# Mutating a nanobody against a bacterial Ig domain protein

The target is an Ig domain protein from Paenibacillus illinoisensis: MVAFTLNNVGAAQAVVGGKYDASTKMFEFNMQQNGMFGVLGVNVAFKDLINVNWAVEGIEALAARGAIEGTGAGEFNPTSQVTRAEFLKTLMNSFDLLDETAKPSFSDVKEGTWYSTTIASAHKLGIVKGNADGSFGPNEPITREEMAVMIYRLAGNLNVTLPSEGEEVSAKFADLKNLSLESSAAIEAVRKGGLITGMPDGRFDPKGQTTRAQAVTVIYRLLTNLEK

The starting nanobody, numbered sequentially rather than by an antibody scheme: QVQLQESGGGLVQAGGSLRLSCAASGNVDSIILNGWYRQAPGKEREFVAGIRGSSTIYADSVKGRFTISRDNAKNTVYLQMNSLKPEDTAVYYCAALDKDTYYDYWGQGTQVTVSS

Structure prediction before any mutation:
């Protein structure tokens, strides 16, 4: 199910960040403005998910909510690497955090690009900080450390509770030495509740790149924790 | 700029307790995250605990024994260390993240020695 509103020209637009409870058949969303609202059933299916069964629920849920899109021709490309801008868009849309008035301030983020409002909104909220040289790197692959830090900043700045107690916690990872304070805190925070789990070899792999299926699964875990 | 000063280290027998303090001075209003690290002889520095607002996080090796807290009026962060073990012997460093620069500030470290 997807909530929608009418835009300034009377066309329906999906309300991003809403949630559906199948047991009650209720749809919950945050109202940010007055207007006409409606709820639609949306079925989203992709033909290329056979090798990522573990991610299918999250992919379908976030796609139905408009937080992430397929790549065309009924495909999702679940094993493709996700960029920093793509991860950030999915995260920001899932929490309904876009601010259309935010202006980009990074040297490589131009107004009018598909990610400009996303990055500007996230920067205004303190979710992203950019590089020392004033760039953001919107097309660079996102690392596991960077996902952890963005989620940690979102939680701290917006008072979102991360899962931490009552969950099975992976073994301590051998490769977490000499990280910055924020990276250390962020990785511990997302590890404790199982948002970002370790590699089969017992490492966290902070510099490891992330697939689209992995990124969606992390965000979906975060959203379903908030529904509890 | 932010300056951090640790105190409260020392020698303690196993099973004992110590309370470390980290006093911040300078542009302290910009600090959004405080933490403690430790470095044992011949080992790499490791994260111990962090605090952001009222949210705390602990390394598994100290969870249940150590408590991080913050006194905003004194701009001071504490690490209460209980049930100390010889393995806790290290130099303890406090750290702070500045929201304006995104660089970590570090103290000079305070020695904690736990005798068996």
């Amino acid at each position: 199910m997807v909530a929608f509103t009418l835009n300034n020209v009377g066309a329906a637009q999906a309300v991003v960040g809403g949630k559906y409870d199948a047991s009650t058949k209720m749809f919950e969303f945050n109202m940010q403005q007055n207007g006409m609202f409606g709820v639609l059933g949306v079925n989203v299916a992709f033909k290329d998910l056979i090798n990522v069964n573990w991610a299918v629920e999250g992919i379908e849920a976030l796609a139905a909510r408009g937080a992430i899109e397929g790549t065309g021709a009924g495909e999702f490309n679940p094993t493709s690497q996700v960029t920093r801008a793509e991860f950030l868009k999915t995260l920001m849309n899932s929490f309904d955090l876009l601010d259309e008035t935010a202006k980009p301030s990074f040297s490589d983020v131009k107004e009018g690009t598909w990610y400009s409002t996303t990055i500007a909104s996230a920067h205004k909220l303190g979710i992203v900080k950019g590089n020392a040289d004033g760039s953001f790197g919107p097309n660079e692959p996102i690392t596991r450390e960077e996902m952890a830090v963005m989620i940690y900043r979102l939680a701290g700045n917006l008072n979102v509770t991360l899962p931490s107690e009552g969950e099975e916690v992976s073994a301590k990872f051998a490769d977490l030495k000499n990280l910055s304070l924020e990276s250390s805190a962020a990785i511990e925070a997302v590890r404790k509740g199982g948002l970002i789990t370790g590699m089969p070899d017992g490492r966290f792999d902070p510099k490891g790149q992330t697939t689209r299926a992995q990124a969606v699964t992390v965000i979906y875990r975060l959203l379903t924790n908030l529904e509890k | 700029q932010v300056q951090l000063q640790e105190s409260g280290g020392g020698l303690v027998q196993a099973g004992g307790s110590l309370r470390l303090s980290c006093a911040a001075s300078g542009n302290v209003d910009s600090i959004i995250l405080n933490g403690w690290y430790r470095q044992a002889p011949g080992k790499e520095r490791e994260f111990v605990a962090g605090i952001r607002g009222s949210s705390t996080i602990y390394a598994d090796s100290v969870k249940g024994r150590f408590t991080i807290s913050r006194d905003n009026a004194k701009n001071t962060v504490y690490l209460q260390m209980n049930s100390l073990k010889p393995e806790d012997t290290a130099v303890y460093y406090c750290a702070a993240l500045d929201k304006d620069t995104y660089y970590d500030y570090w103290g000079q470290g305070t020695q904690v020695t736990v005798s068996s």

All structures and binding effects here are computed predictions, untested by experiment.

## CDR2 and CDR3

The first design combines the binder mutations Tyr58Asp and Asp104Trp. Set against the starting sequence, our initial incumbent, it is predicted to be a far weaker binder. In CDR3, Asp104 rests against target Leu181 and hydrogen-bonds to its backbone, while Tyr58 in CDR2 only grazes target Glu188. Tryptophan cannot accept a hydrogen bond as aspartate does, which may matter, but the variant has no reliable pose and neither mutation is isolated.

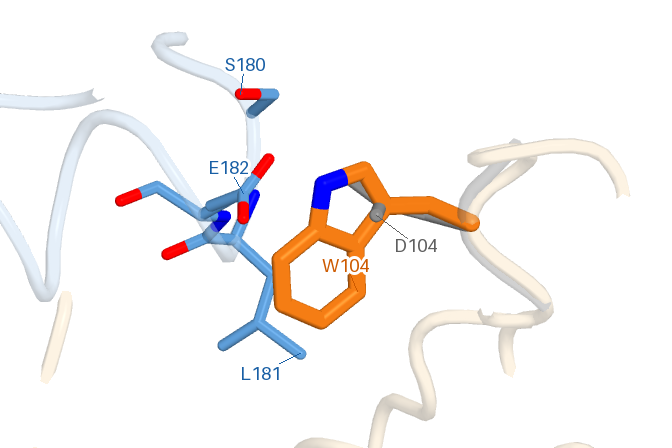
Asp104Trp is overlaid on the earlier pose, with the old side chain gray, the new one orange, and target Ser180, Leu181 and Glu182 blue. Only one of the repeated predictions is pictured each time, with dashes for its possible hydrogen bonds; the text goes by what most predictions agree on, which may be fewer bonds.

The next design pairs Ala59Gly in CDR2 with Lys99Tyr in CDR3. Judged against the incumbent, its predicted hold on the target is firmer. Neither original residue makes a steady contact; now Gly59 brushes target Glu188 and Lys192, and Tyr99 lies against target Lys129. Binder Tyr102 also gains contact with target Arg153, although binder Arg52 loses its salt bridge to target Glu182. An aromatic ring plausibly suits a neighboring lysine better than another positive charge does, but either mutation could be responsible. Both are carried forward.

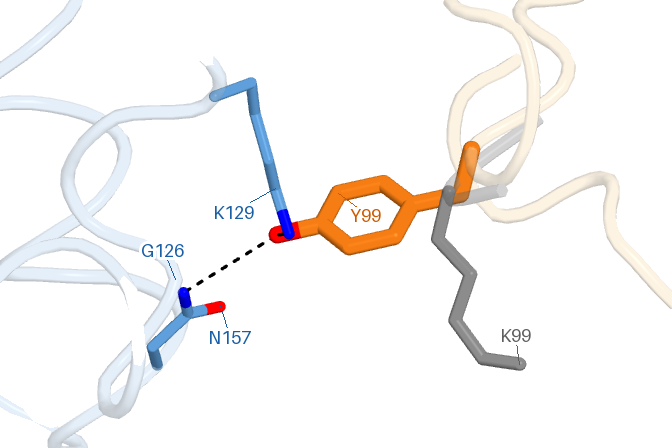
Lys99Tyr is shown with target Gly126, Lys129 and Asn157.

In CDR3, Tyr102Trp sharply lowers predicted binding. The incumbent's tyrosine fits against target Lys129, Arg153 and Glu182, whereas the tryptophan variant cannot be placed with confidence. This charged patch may need the tyrosine hydroxyl or lack room for a larger ring.

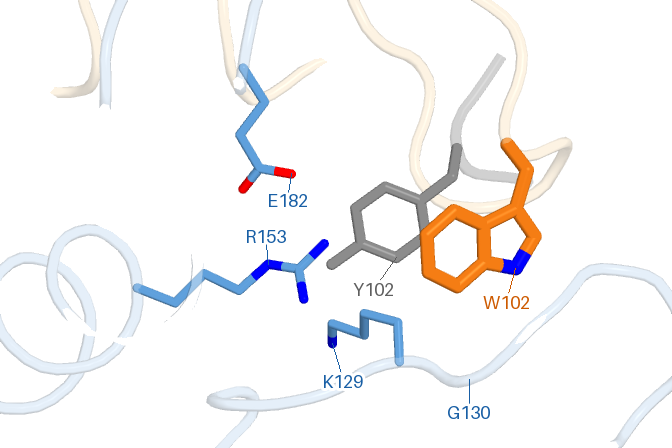
Tyr102Trp is overlaid on the earlier pose beside target Lys129, Arg153 and Glu182.

After Gly59Leu and Leu97Phe together, modeled binding deteriorates greatly. Gly59 sits at the fringe of target Glu188 and Lys192, and Leu97 in CDR3 leans on target Glu182. Both mutations add hydrophobic bulk beside charged residues, a possible mismatch, but there is no dependable pose to show what either does.

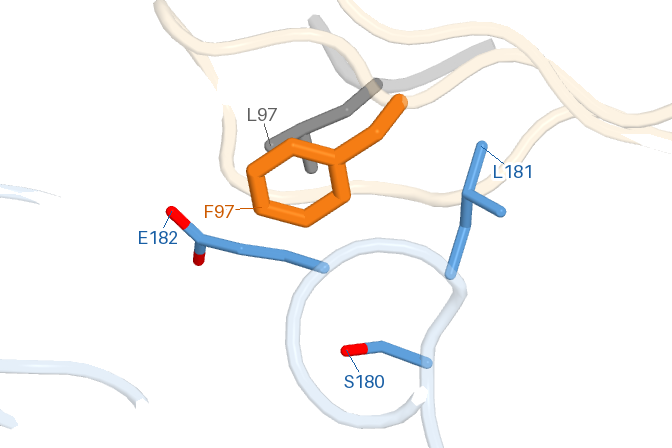
Leu97Phe is shown with target Ser180, Leu181 and Glu182.

For the Arg52Glu variant, the interface is predicted to bind far worse. Arg52 in CDR2 hydrogen-bonds to target Asn157, and with glutamate no convincing complex emerges. The shorter side chain may fail to reach that partner, and its negative charge could be unwelcome near target Glu182.

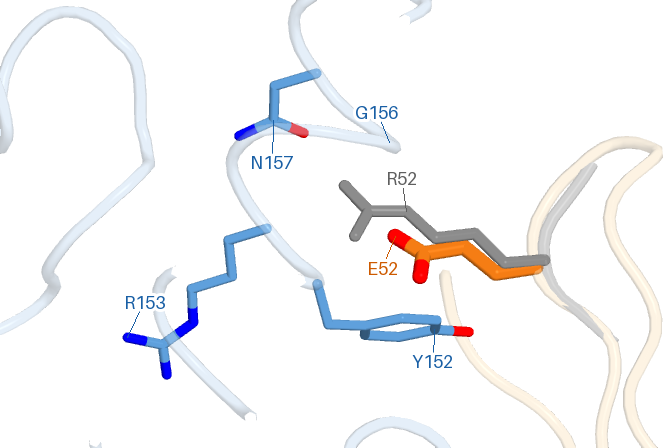
Arg52Glu is overlaid on the earlier pose near target Tyr152, Gly156 and Asn157.

Now take Tyr99Leu with Asp104Glu: this design is expected to bind the target worse. Leu99 only skims target Lys129, where tyrosine makes fuller contact. Glu104 keeps the hydrogen bond to the target's Leu181 backbone, adds one to its Glu182 backbone, and lies against its Ser180 and Leu181. Elsewhere, binder Tyr102 gains a hydrogen bond to target Glu182, while binder Asp60 loses a salt bridge to target Lys192. Extra hydrogen bonds do not guarantee a better design, and the incumbent stays.

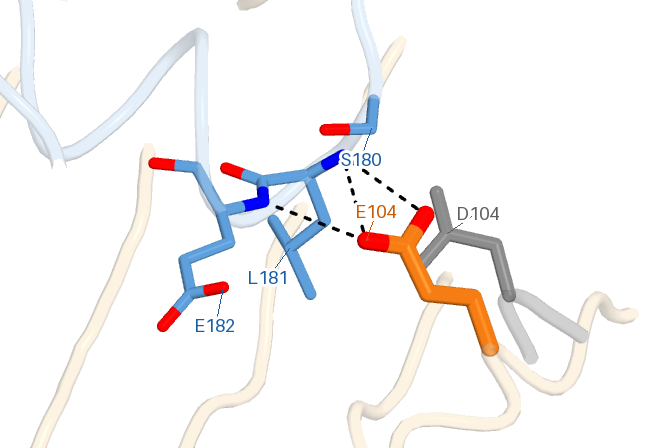
Asp104Glu is shown with target Ser180, Leu181 and Glu182.

## Side chains around the target's Leu181 to Lys192 helix

The design carrying Leu33Ile and Tyr99Phe, set against the incumbent, is a much weaker binder in the prediction. Leu33 in CDR1 normally nestles against target Leu181 and Glu182, and Tyr99 against target Lys129. The variant yields no trustworthy pose, so this design alone cannot separate the reshaped aliphatic chain from the missing hydroxyl.

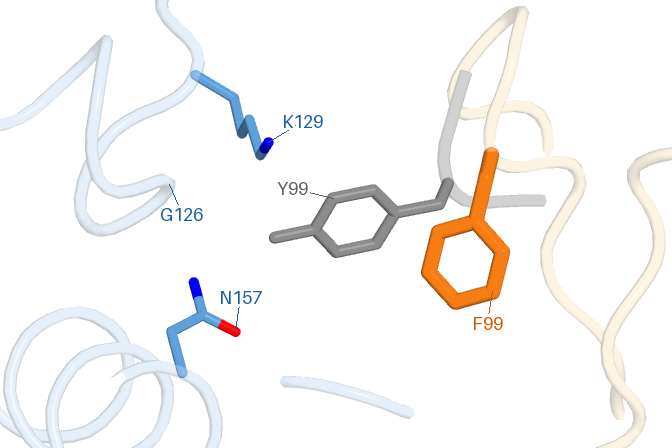
Tyr99Phe is overlaid on the earlier pose with target Gly126, Lys129 and Asn157.

With Ile57Leu, the computed hold on the target is far looser than the incumbent's. Ile57 in CDR2 covers target Ala185, Glu188 and Ala189 along the helix, while the leucine variant's placement is uncertain. Leucine is the same size but branches farther from the backbone, suggesting that shape matters on this alanine surface.

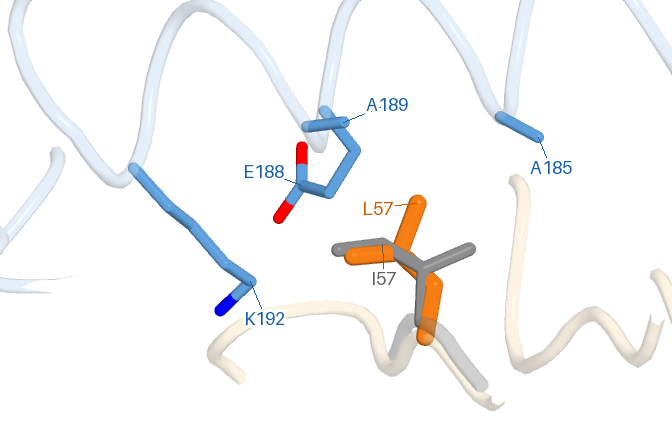
Ile57Leu is shown with target Ala185, Glu188, Ala189 and Lys192.

On its own, Leu33Ile greatly lowers predicted binding. Leucine's fit against target Leu181 and Glu182 gives way to a complex with no well-defined arrangement, so this mutation is damaging even without Tyr99Phe. A branch next to the backbone may be hard to accommodate here.

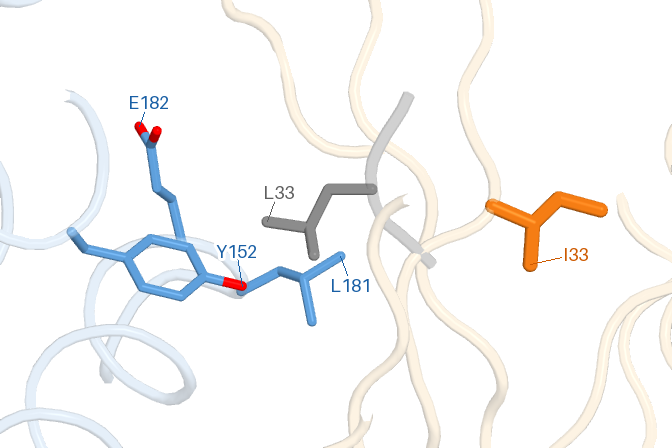
Leu33Ile is overlaid on the earlier pose by target Tyr152, Leu181 and Glu182.

After Ile57Val, modeled binding improves greatly. Valine keeps isoleucine's branch next to the backbone and, though one carbon smaller, still covers target Ala185, Glu188 and Ala189. The differences lie elsewhere: binder Leu33 and Arg52 gain contact with target Tyr152, and binder Thr56 forms a backbone hydrogen bond with target Lys192. That lysine loses its salt bridge to binder Asp60 but also escapes the like charge of binder Lys63, and binder Tyr99 leaves target Lys129. The smaller side chain may let the whole nanobody settle more favorably. This design becomes the incumbent.

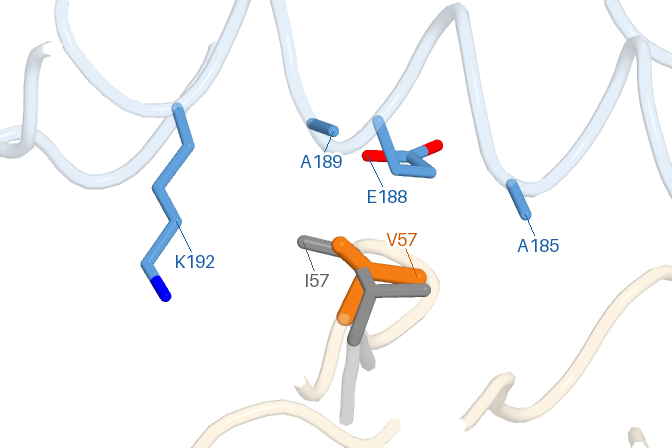
Ile57Val is shown with target Ala185, Glu188, Ala189 and Lys192.

## The loops at and beside the contact surface

For the design with Ile32Leu in CDR1 and Ser54Arg in CDR2, the interface is predicted to bind about the same. Neither position touches the target steadily, before or after. Binder Leu33 loses contact with target Tyr152, and binder Phe47 with target Ala185, at no evident cost. Neither mutation is kept.

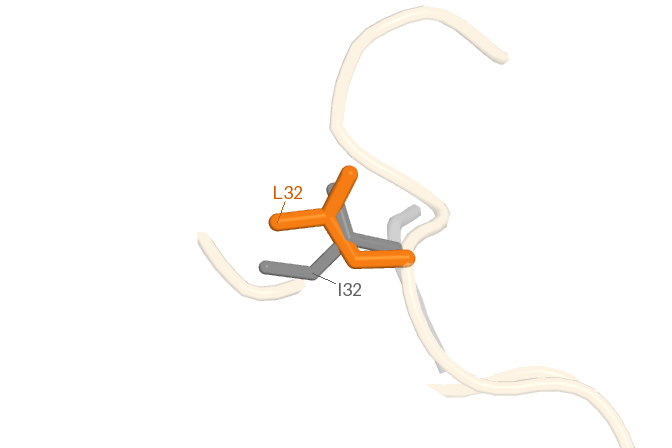
Ile32Leu is shown with no target residue near enough to draw.

Consider Tyr99Phe alone: it is expected to bind the target far worse. In the current incumbent, Tyr99 hydrogen-bonds to target Glu182. Phenylalanine lacks the hydroxyl and rests against target Lys129 instead. Ring contact apparently cannot make up for the polar link to the glutamate.

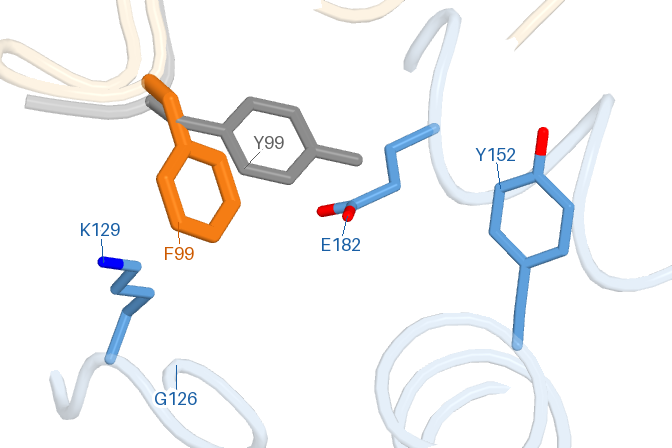
Tyr99Phe is shown with target Gly126, Lys129, Tyr152 and Glu182.

The Arg52Val variant, compared with the incumbent, is predicted to be a far weaker binder. Arginine stretches along target Tyr152 and Gly156 and hydrogen-bonds to target Asn157; with valine, no reliable pose appears. Since a neutral replacement fares badly as well as an acidic one, the likely need is for arginine's reach and hydrogen bonding, beyond simply avoiding negative charge.

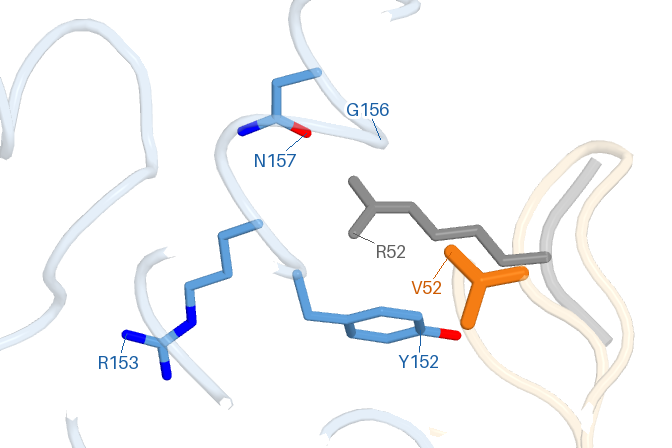
Arg52Val is overlaid on the earlier pose near target Tyr152, Gly156 and Asn157.

With Ala95Val at the base of CDR3, the modeled hold is neither appreciably firmer nor looser than the incumbent's. Alanine scarcely reaches target Leu181, and valine makes fuller contact with it. There seems to be room for the added hydrophobic bulk but little reward, so Ala95 stays.

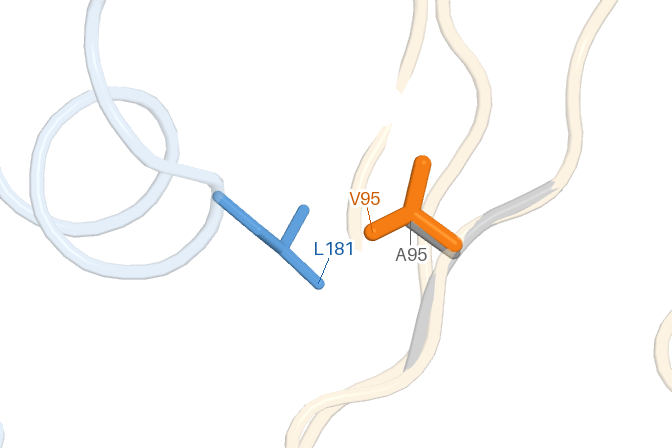
Ala95Val is shown with target Leu181.

Together, Val57Met and Tyr99Lys lower predicted binding steeply, leaving no credible pose. Methionine puts a long, flexible chain where valine fits target Ala185, Glu188 and Ala189. Lysine restores the starting residue and removes the tyrosine that hydrogen-bonds to target Glu182. Either change could account for the loss.

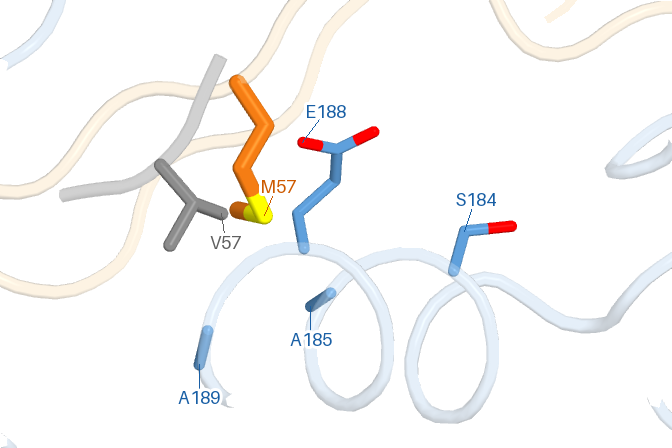
Val57Met is shown with target Ser184, Ala185, Glu188 and Ala189.

## Leucines facing target Leu181 and Glu182

When Leu33Ile is made in the incumbent carrying Val57, computed binding deteriorates severely. Leucine here sits among target Tyr152, Leu181, Glu182 and Ala185. Isoleucine keeps no steady target contact, and the nanobody shifts position. The same outcome in both backgrounds suggests that this site depends on leucine's particular shape.

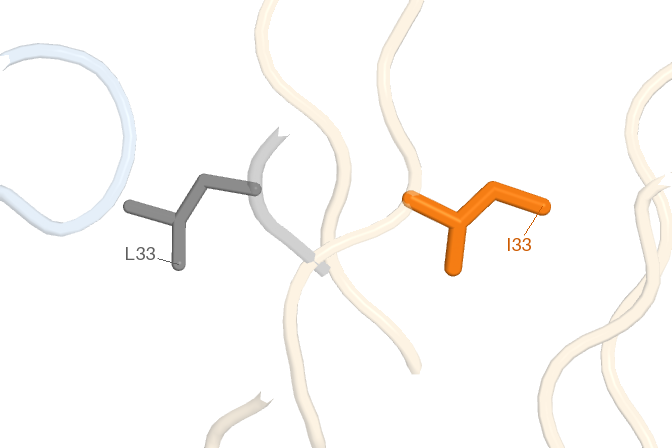
Leu33Ile is shown with the old binder overlaid on the new pose and no target residue near enough to draw.

For Leu97Phe alone, the interface is predicted to bind far worse. Leucine contacts target Glu182, and phenylalanine reaches target Leu181 as well. Binder Tyr99 gains packing against target Glu182, but binder Tyr102 loses its contact with target Arg153. The ring may disturb how CDR3 sits, although these contacts do not fully explain so large a drop.

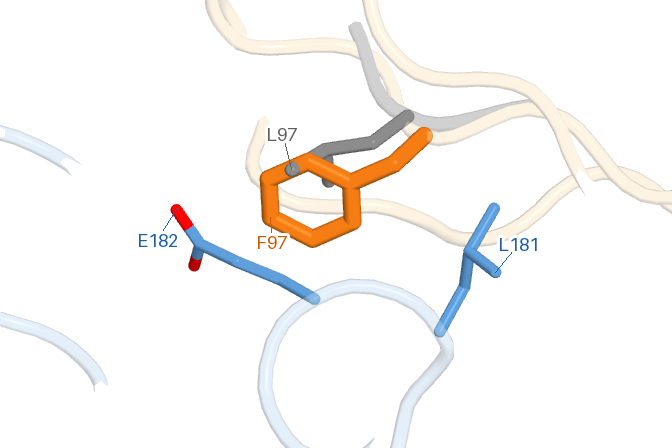
Leu97Phe is shown with target Leu181 and Glu182.

## The interface as a whole

The best design carries Ile57Val, Ala59Gly and Lys99Tyr: QVQLQESGGGLVQAGGSLRLSCAASGNVDSIILNGWYRQAPGKEREFVAGIRGSSTVYGDSVKGRFTISRDNAKNTVYLQMNSLKPEDTAVYYCAALDYDTYYDYWGQGTQVTVSS

It is predicted to bind far better than the starting nanobody, with moderate confidence in the modeled interface.

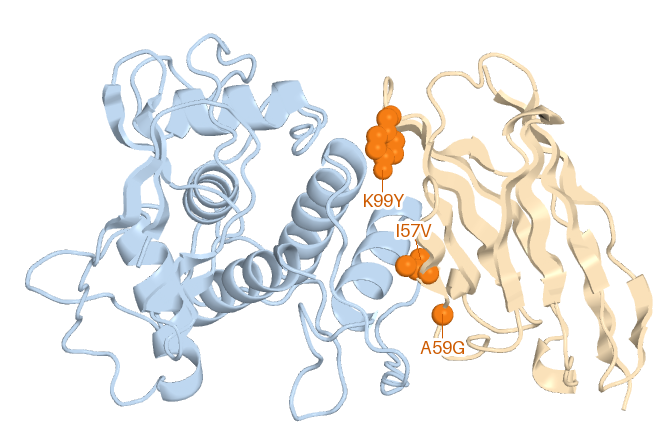
The final complex shows the target in pale blue and the binder in pale orange, with side chains that differ from the start as orange spheres.

The predictions favor closely fitted aliphatic side chains along the target helix from Leu181 to Lys192: leucine at binder position 33 and a small, beta-branched valine at 57. Around them, they favor binder Arg52 reaching target Tyr152 and Asn157, binder Leu97 and the Tyr99 hydroxyl meeting target Glu182, and binder Tyr102 against target Lys129 and Arg153. Binder Gly59 belongs to the best design, though its own contribution is never isolated.

Framework residues also carry the modeled interface, although no mutation tests them. Binder Tyr37 hydrogen-bonds to target Ser184 and the target backbone from Leu179 to Leu181, binder Phe47 lies along the helix, and binder Asp60 forms a salt bridge with target Arg191.

In the binder, the predictions argue against isoleucine at 33, leucine at 57, shortening Arg52, removing the Tyr99 hydroxyl, and placing bulkier aromatics at 97 or 102. On this surface they reward matching shape and well-placed polar groups more than added bulk.